User: The target is an SHS2 domain-containing protein from Chloroflexota, possibly a single domain of it: MSKRSTLTSIDVGTTKICTTTADVSDGGDVRVTGVGVTPSRGLHKGLVVNINEAKEAIRESVRKAEQASDFKVESAYVGVTGSPKPTEISLVSW
The starting nanobody is: DVQLVESGGGLVQPGGSLRLSCAASESNIGDYDMAWYRQGPGEQRELVAVILTDGTIMYADSVKGRFTISRDNAKNMVYLLMSNLRPEDTAVYYCNRLSGRPWGQGTQVTVSS

In silico complex, binder last:
Amino acid sequence: MSKRSTLTSIDVGTTKICTTTADVSDGGDVRVTGVGVTPSRGLHKGLVVNINEAKEAIRESVRKAEQASDFKVESAYVGVTGSPKPTEISLVSW
Amino acid sequence: DVQLVESGGGLVQPGGSLRLSCAASESNIGDYDMAWYRQGPGEQRELVAVILTDGTIMYADSVKGRFTISRDNAKNMVYLLMSNLRPEDTAVYYCNRLSGRPWGQGTQVTVSS
């Protein structure tokens, strides 16, 4: 059975935040459907110094990826520079 | 408003090459992150290549090493050089801002013997 799942990742980097939406097939094939890129805000040398600015930058990146993919993002896996594992978060309350 | 016209598509044999062009008429493309997308028969549109305003370039894994995106800001053009084409590259190719709408007509690329 071929079933596709939509996954969203957010890469929080020191200069850019990149949100990627993709369809993943049962066979593991990945097709990127949208990307949103924004400047990182609210971070200094990898530390959060303004949580509201950081959240706004992430939300903007997500919105851009949503526009490109025509997909409403409700949760995402978030990776941060220096972290080996992404963390799943819910975006509904953001 | 940005108006973008894609061109350069056609029928090509497997292993062949094509260069797609994207002409912008009313805005400086250097102010925008630009991208090529494609949509195959019965499939969802997928991202192929990205060029950011700072010159950063990203490719879908399926085309990495075979496709090259570039931009000429003086000519207000974005290009996609496609090499070593495969039947699965058959699609309508669209040029747009990375997160942008609306979508143009695209240019058809068909890779077939």
How does it sit?

Reply: All structures and binding effects here are model predictions, not experimental findings. Numbering is sequential along each chain, rather than by an antibody scheme.

The binder's framework Leu47 forms a backbone hydrogen bond with target Val32, while Glu43 and Glu46 pair with target Arg31, and Arg45 with target Asp70. In CDR2, Leu52 rests against target Lys16 and Val37, and Asp54 forms a salt bridge with that lysine. In CDR3, Leu98 covers the target's strand residues Val35 and Val37, and Ser99 meets its helical Lys64. This design is the initial running best.

User: Is the D33F, S99P, R101Y variant tighter or looser than the running best?

Reply: Far looser, by prediction, with no reliable placement. The binder's Asp33, in CDR1, originally grazes target Val37, and Arg101, in CDR3, grazes target Gln67 and Asp70. Added rings or proline's rigidity might interfere, but their effects are inseparable.

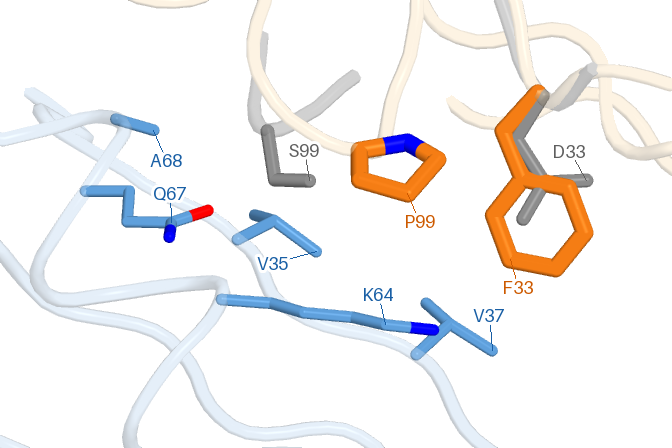
S99P and D33F overlaid on the earlier pose near target Val37 and Lys64, with old side chains gray, new ones orange and target residues blue. Throughout, dashed lines are the polar contacts of just the one model drawn; the text follows the consensus of the predictions, so the two can differ.

User: Do D33T, D54N and R101K strengthen binding?

Reply: No, predicted binding gets much weaker, and the pose is uncertain. Neutral asparagine cannot keep Asp54's salt bridge to target Lys16, which may contribute.

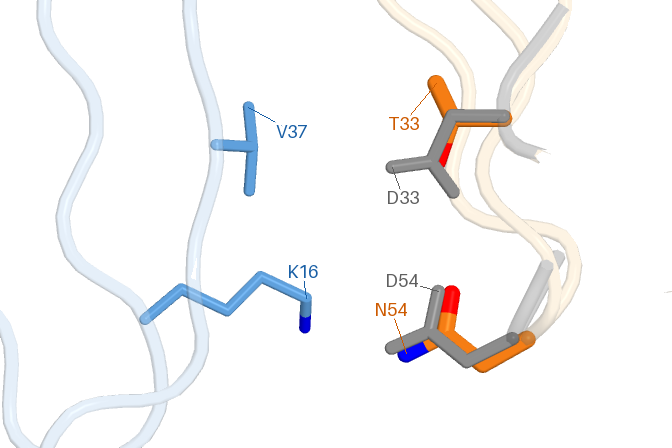
D54N and D33T overlaid on the earlier pose, with target Lys16 and Val37.

User: I need something at least as good as the running best. Does R101K alone qualify?

Reply: Yes, it roughly matches it in the model. Lysine keeps the positive charge and forms a salt bridge with target Asp70, but without a clear benefit, Arg101 stays.

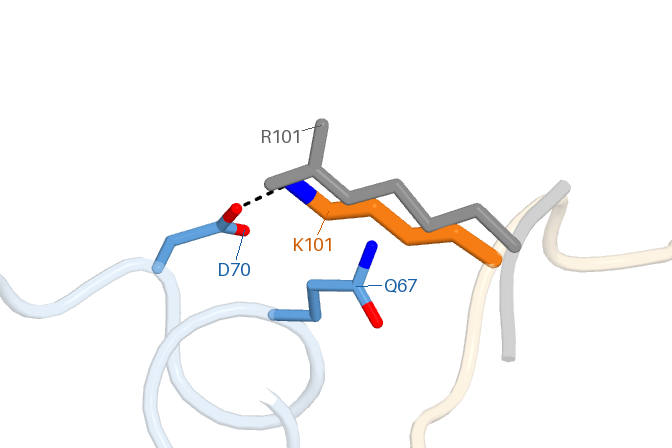
R101K beside target Gln67 and Asp70.

User: Is G30S, D33N, S99D tighter or looser?

Reply: Looser, as modelled. CDR1 position 30 still makes no lasting contact, Asn33 still brushes target Val37, and Asp99 lies against target Lys64 as serine does. These contacts don't explain the decline.

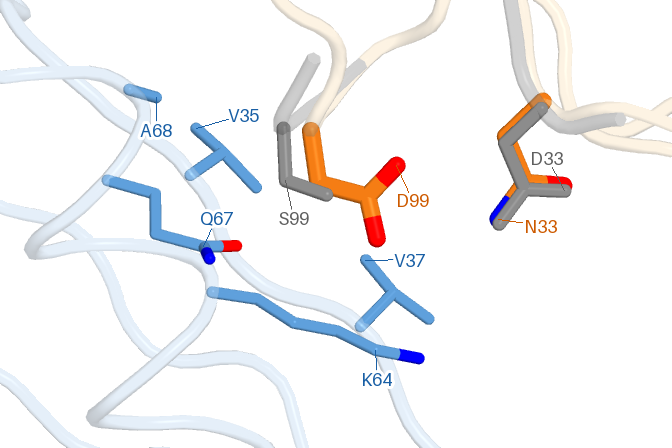
S99D and D33N near target Val37 and Lys64.

User: Do D33K, L52Y and R101K improve binding?

Reply: No, computed binding is much weaker, without a dependable pose. R101K is tolerated alone, so suspicion falls on the new positive charge at 33 or the bulky tyrosine replacing Leu52 beside target Lys16 and Val37.

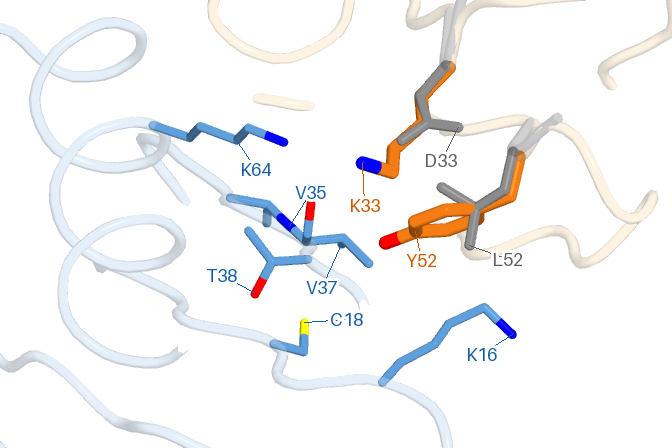
L52Y and D33K overlaid on the earlier pose near target Lys16 and Val37.

User: Does D54W, M58Y, S99D at least match the running best?

Reply: No, it is predicted to fall far short and has no settled position. Tryptophan removes the charge facing target Lys16, and tyrosine replaces CDR2's Met58, which skims target Val37. No single culprit emerges.

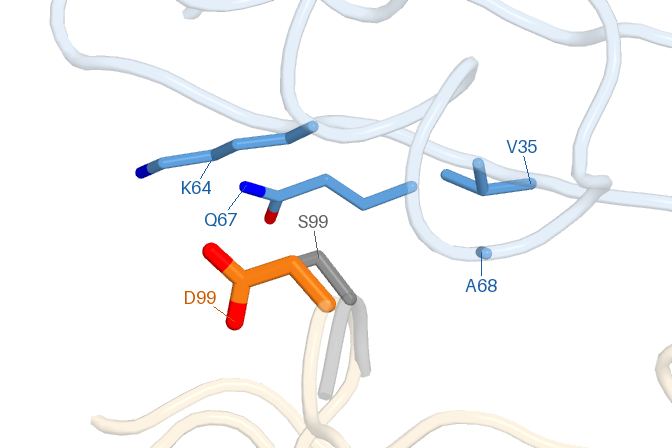
S99D overlaid on the earlier pose near target Lys64 and Gln67.

User: Which way do D54E, L98I and S99D move affinity?

Reply: Sharply down in the prediction, leaving the pose unclear. Glutamate keeps Asp54's charge but is longer, and isoleucine branches differently from the Leu98 covering target Val35 and Val37. Shape may matter, though S99D confounds this.

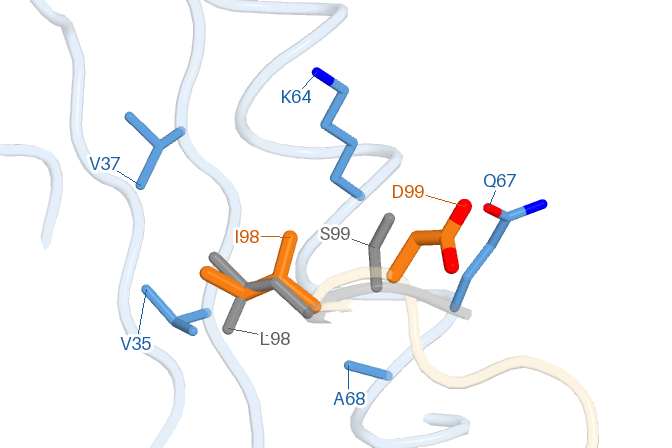
L98I and S99D with target Val35, Val37 and Lys64.

User: Do L52F, D54T and L98Q strengthen binding?

Reply: No, binding is expected to weaken greatly, and no convincing complex forms. The mutations alter both leucines touching target Val37 and remove the charge paired with target Lys16.

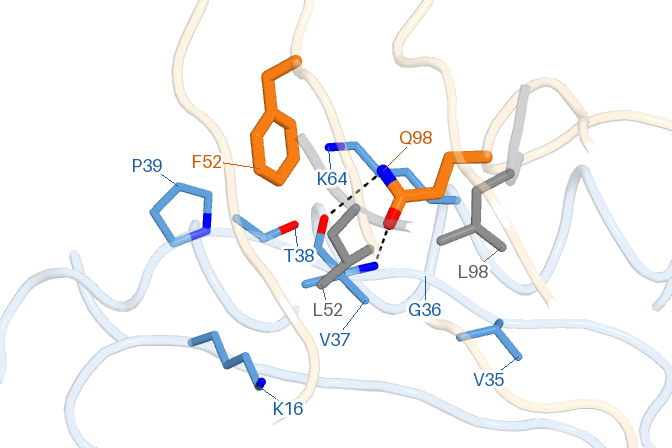
L98Q and L52F with target Lys16, Val35 and Val37.

User: Does L52W alone hold up against the running best?

Reply: No, it falls far short in the model, with no trustworthy pose. This isolates position 52: tryptophan is probably too large for leucine's place against target Lys16 and Val37.

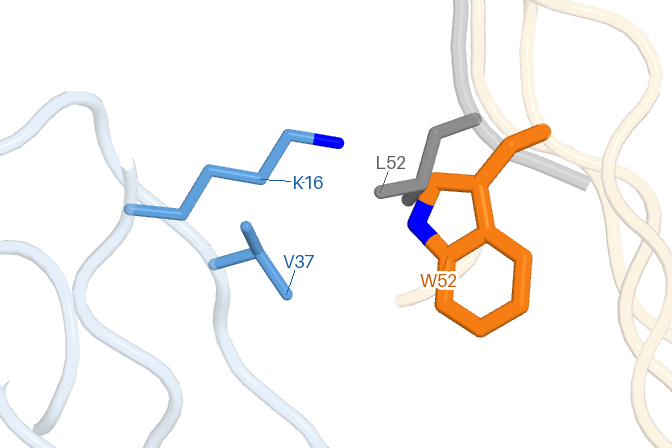
L52W beside target Lys16 and Val37.

User: Is T56P, L98V, S99T tighter or looser?

Reply: Much looser, as computed, with uncertain placement. Proline constrains CDR2 where Thr56 brushes target Lys16, valine shortens the side chain covering target Val35 and Val37, and threonine adds bulk near target Lys64. Any could contribute.

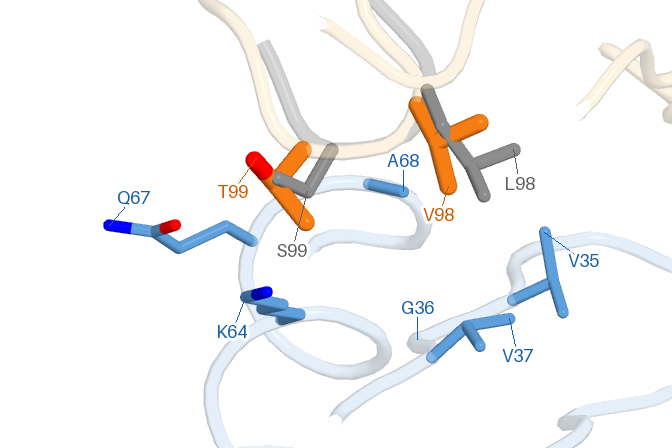
L98V and S99T with target Val35, Val37 and Lys64.

User: Do L52D, T56D and L98D strengthen binding?

Reply: Yes, predicted binding strengthens, and this becomes the running best. Asp52 and Asp56 form salt bridges with target Lys16, while Asp98 leaves the valines to pair with target Lys64. The binder's framework Tyr37 also gains a hydrogen bond to target Val35's backbone. Complementing the lysines plausibly helps, though the mutations share the credit.

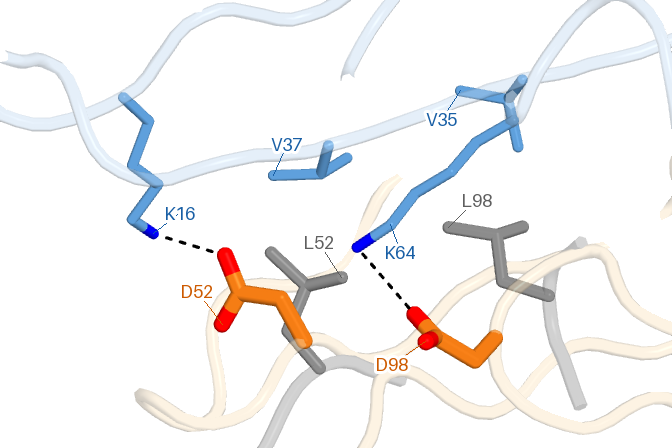
L98D and L52D with target Lys16, Val35, Val37 and Lys64.

User: Is the D52L variant at least as good as that?

Reply: Yes, it surpasses it in the prediction and is carried forward. Leucine gives up the salt bridge but again nestles against target Lys16 and Val37. With Asp54 and Asp56 nearby, nonpolar contact seems more useful than another charge. The gain over the start therefore comes from T56D, L98D or both.

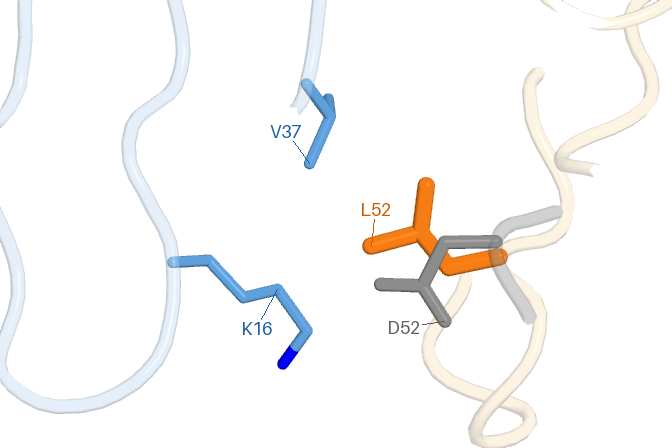
D52L beside target Lys16 and Val37.

User: Is D33P, D98R, G100T tighter or looser than the running best?

Reply: Far looser, as modelled, and it cannot be placed reliably. Arginine turns Asp98's attraction to target Lys64 into likely repulsion. Proline in CDR1 and the loss of flexible Gly100, near target Gln67, may also matter.

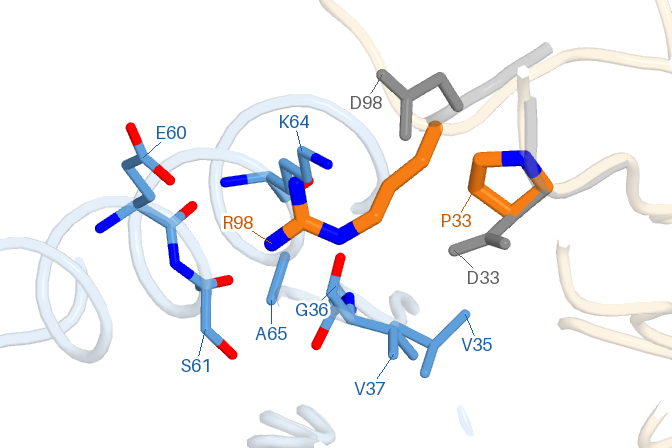
D98R and D33P overlaid on the earlier pose near target Val37 and Lys64.

User: Do D33T, L52M and S99A strengthen binding?

Reply: Yes, computed binding improves, making this the running best. Thr33 still only grazes target Val37, and Met52 keeps leucine's contacts. Ala99 loses serine's hydrogen bond to target Val35 but retains a backbone bond to target Gln67. Asp56 and Asp98 now also lie snugly against their partner lysines, suggesting a closer fit that no one mutation can claim.

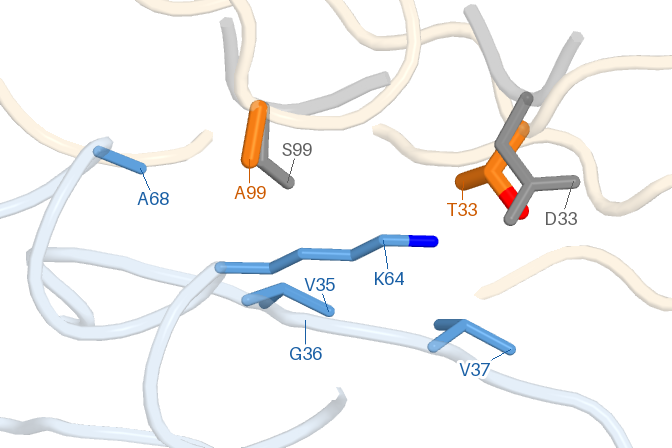
S99A and D33T near target Val35, Val37 and Lys64.

User: Does D54L, G100Q, R101A meet that standard?

Reply: No, it is predicted to fall far short, and it binds in a different pose. Gone are Asp54's salt bridge to target Lys16 and Arg101's links to target Gln67 and Asp70. Leu54 instead skims target Val12 and Thr81, and Gln100 brushes target Val35 and Val37. Losing charged anchors in both loops may allow the shift.

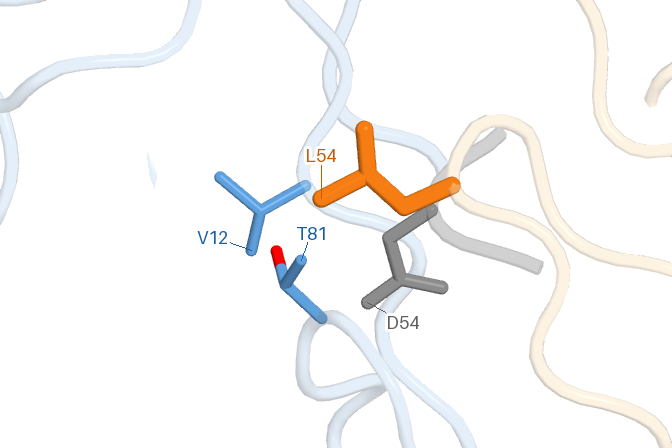
D54L near target Val12 and Thr81, with the old binder overlaid on the new pose.

User: Is T33E, G100V, R101S tighter or looser?

Reply: Neither; predicted affinity is about level, so the running best stays. Ser101 loses arginine's contacts, and Ala99 its bond to target Gln67. Meanwhile, Val100 settles against target Lys64 and Gln67, and Glu33 against target Val37, perhaps compensating.

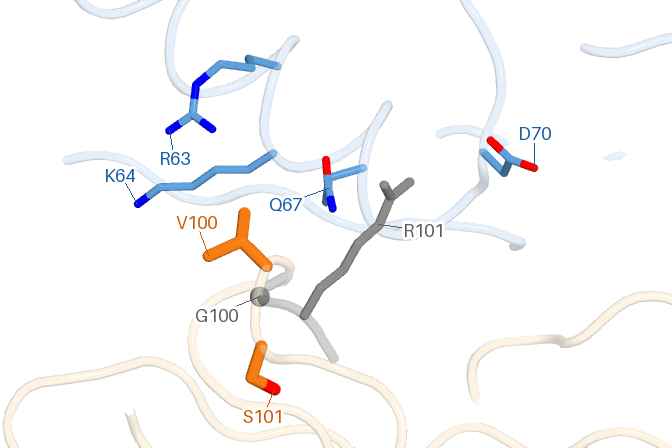
G100V and R101S near target Lys64, Gln67 and Asp70.

User: Do M52L, D56T and A99S strengthen binding?

Reply: No, modelled binding gets weaker. Thr56 loses the salt bridge to target Lys16, Leu52 loses contact with target Val37, and Ser99 lacks the backbone bond to target Gln67. This fits a role for Asp56 without isolating it.

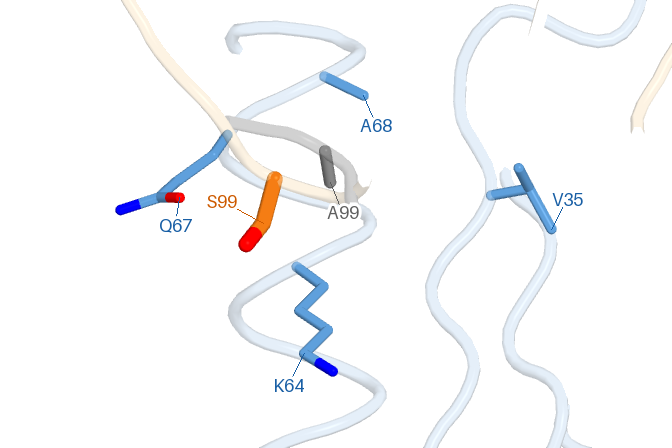
A99S near target Lys64 and Gln67.

User: Which design is best overall, and what does this target want?

Reply: The best carries D33T, L52M, T56D, L98D and S99A. It is predicted to bind far better than the start, with a confidently modelled interface.

Its sequence is: DVQLVESGGGLVQPGGSLRLSCAASESNIGDYTMAWYRQGPGEQRELVAVIMTDGDIMYADSVKGRFTISRDNAKNMVYLLMSNLRPEDTAVYYCNRDAGRPWGQGTQVTVSS

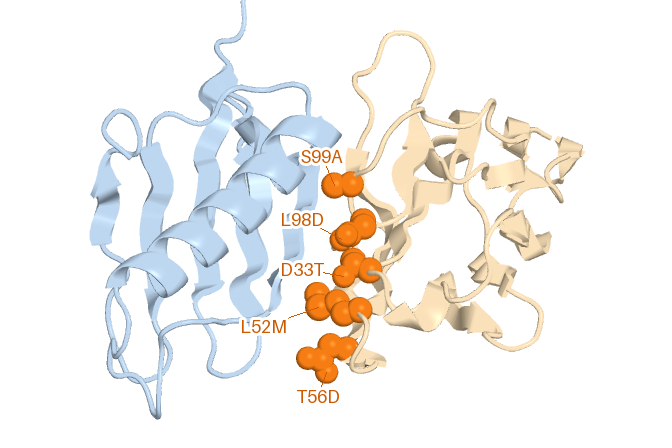
The whole final complex, with the target pale blue, the binder pale orange and side chains that differ from the start as orange spheres.

The predictions favor acidic side chains facing the target's lysines: Asp54 and Asp56 at Lys16, and Asp98 at Lys64. They favor methionine or leucine at 52, against target Lys16 and Val37, and a small residue such as alanine at 99. Arg101 engages target Gln67 and Asp70, but appears replaceable.

The binder's framework supplies the rest: Tyr37 and Leu47 hydrogen-bond to the target's strand backbone, Gln44 and Glu46 meet target Arg31, Arg45 pairs with target Asp70, and Trp103 rests on target Ala68. These positions remain untested.

The clearest thing to avoid is tryptophan at 52, where aspartate also trails leucine. Other aromatics there, replacements for Asp54, arginine at 98 and loop prolines all look unfavorable, though only in combination with other mutations.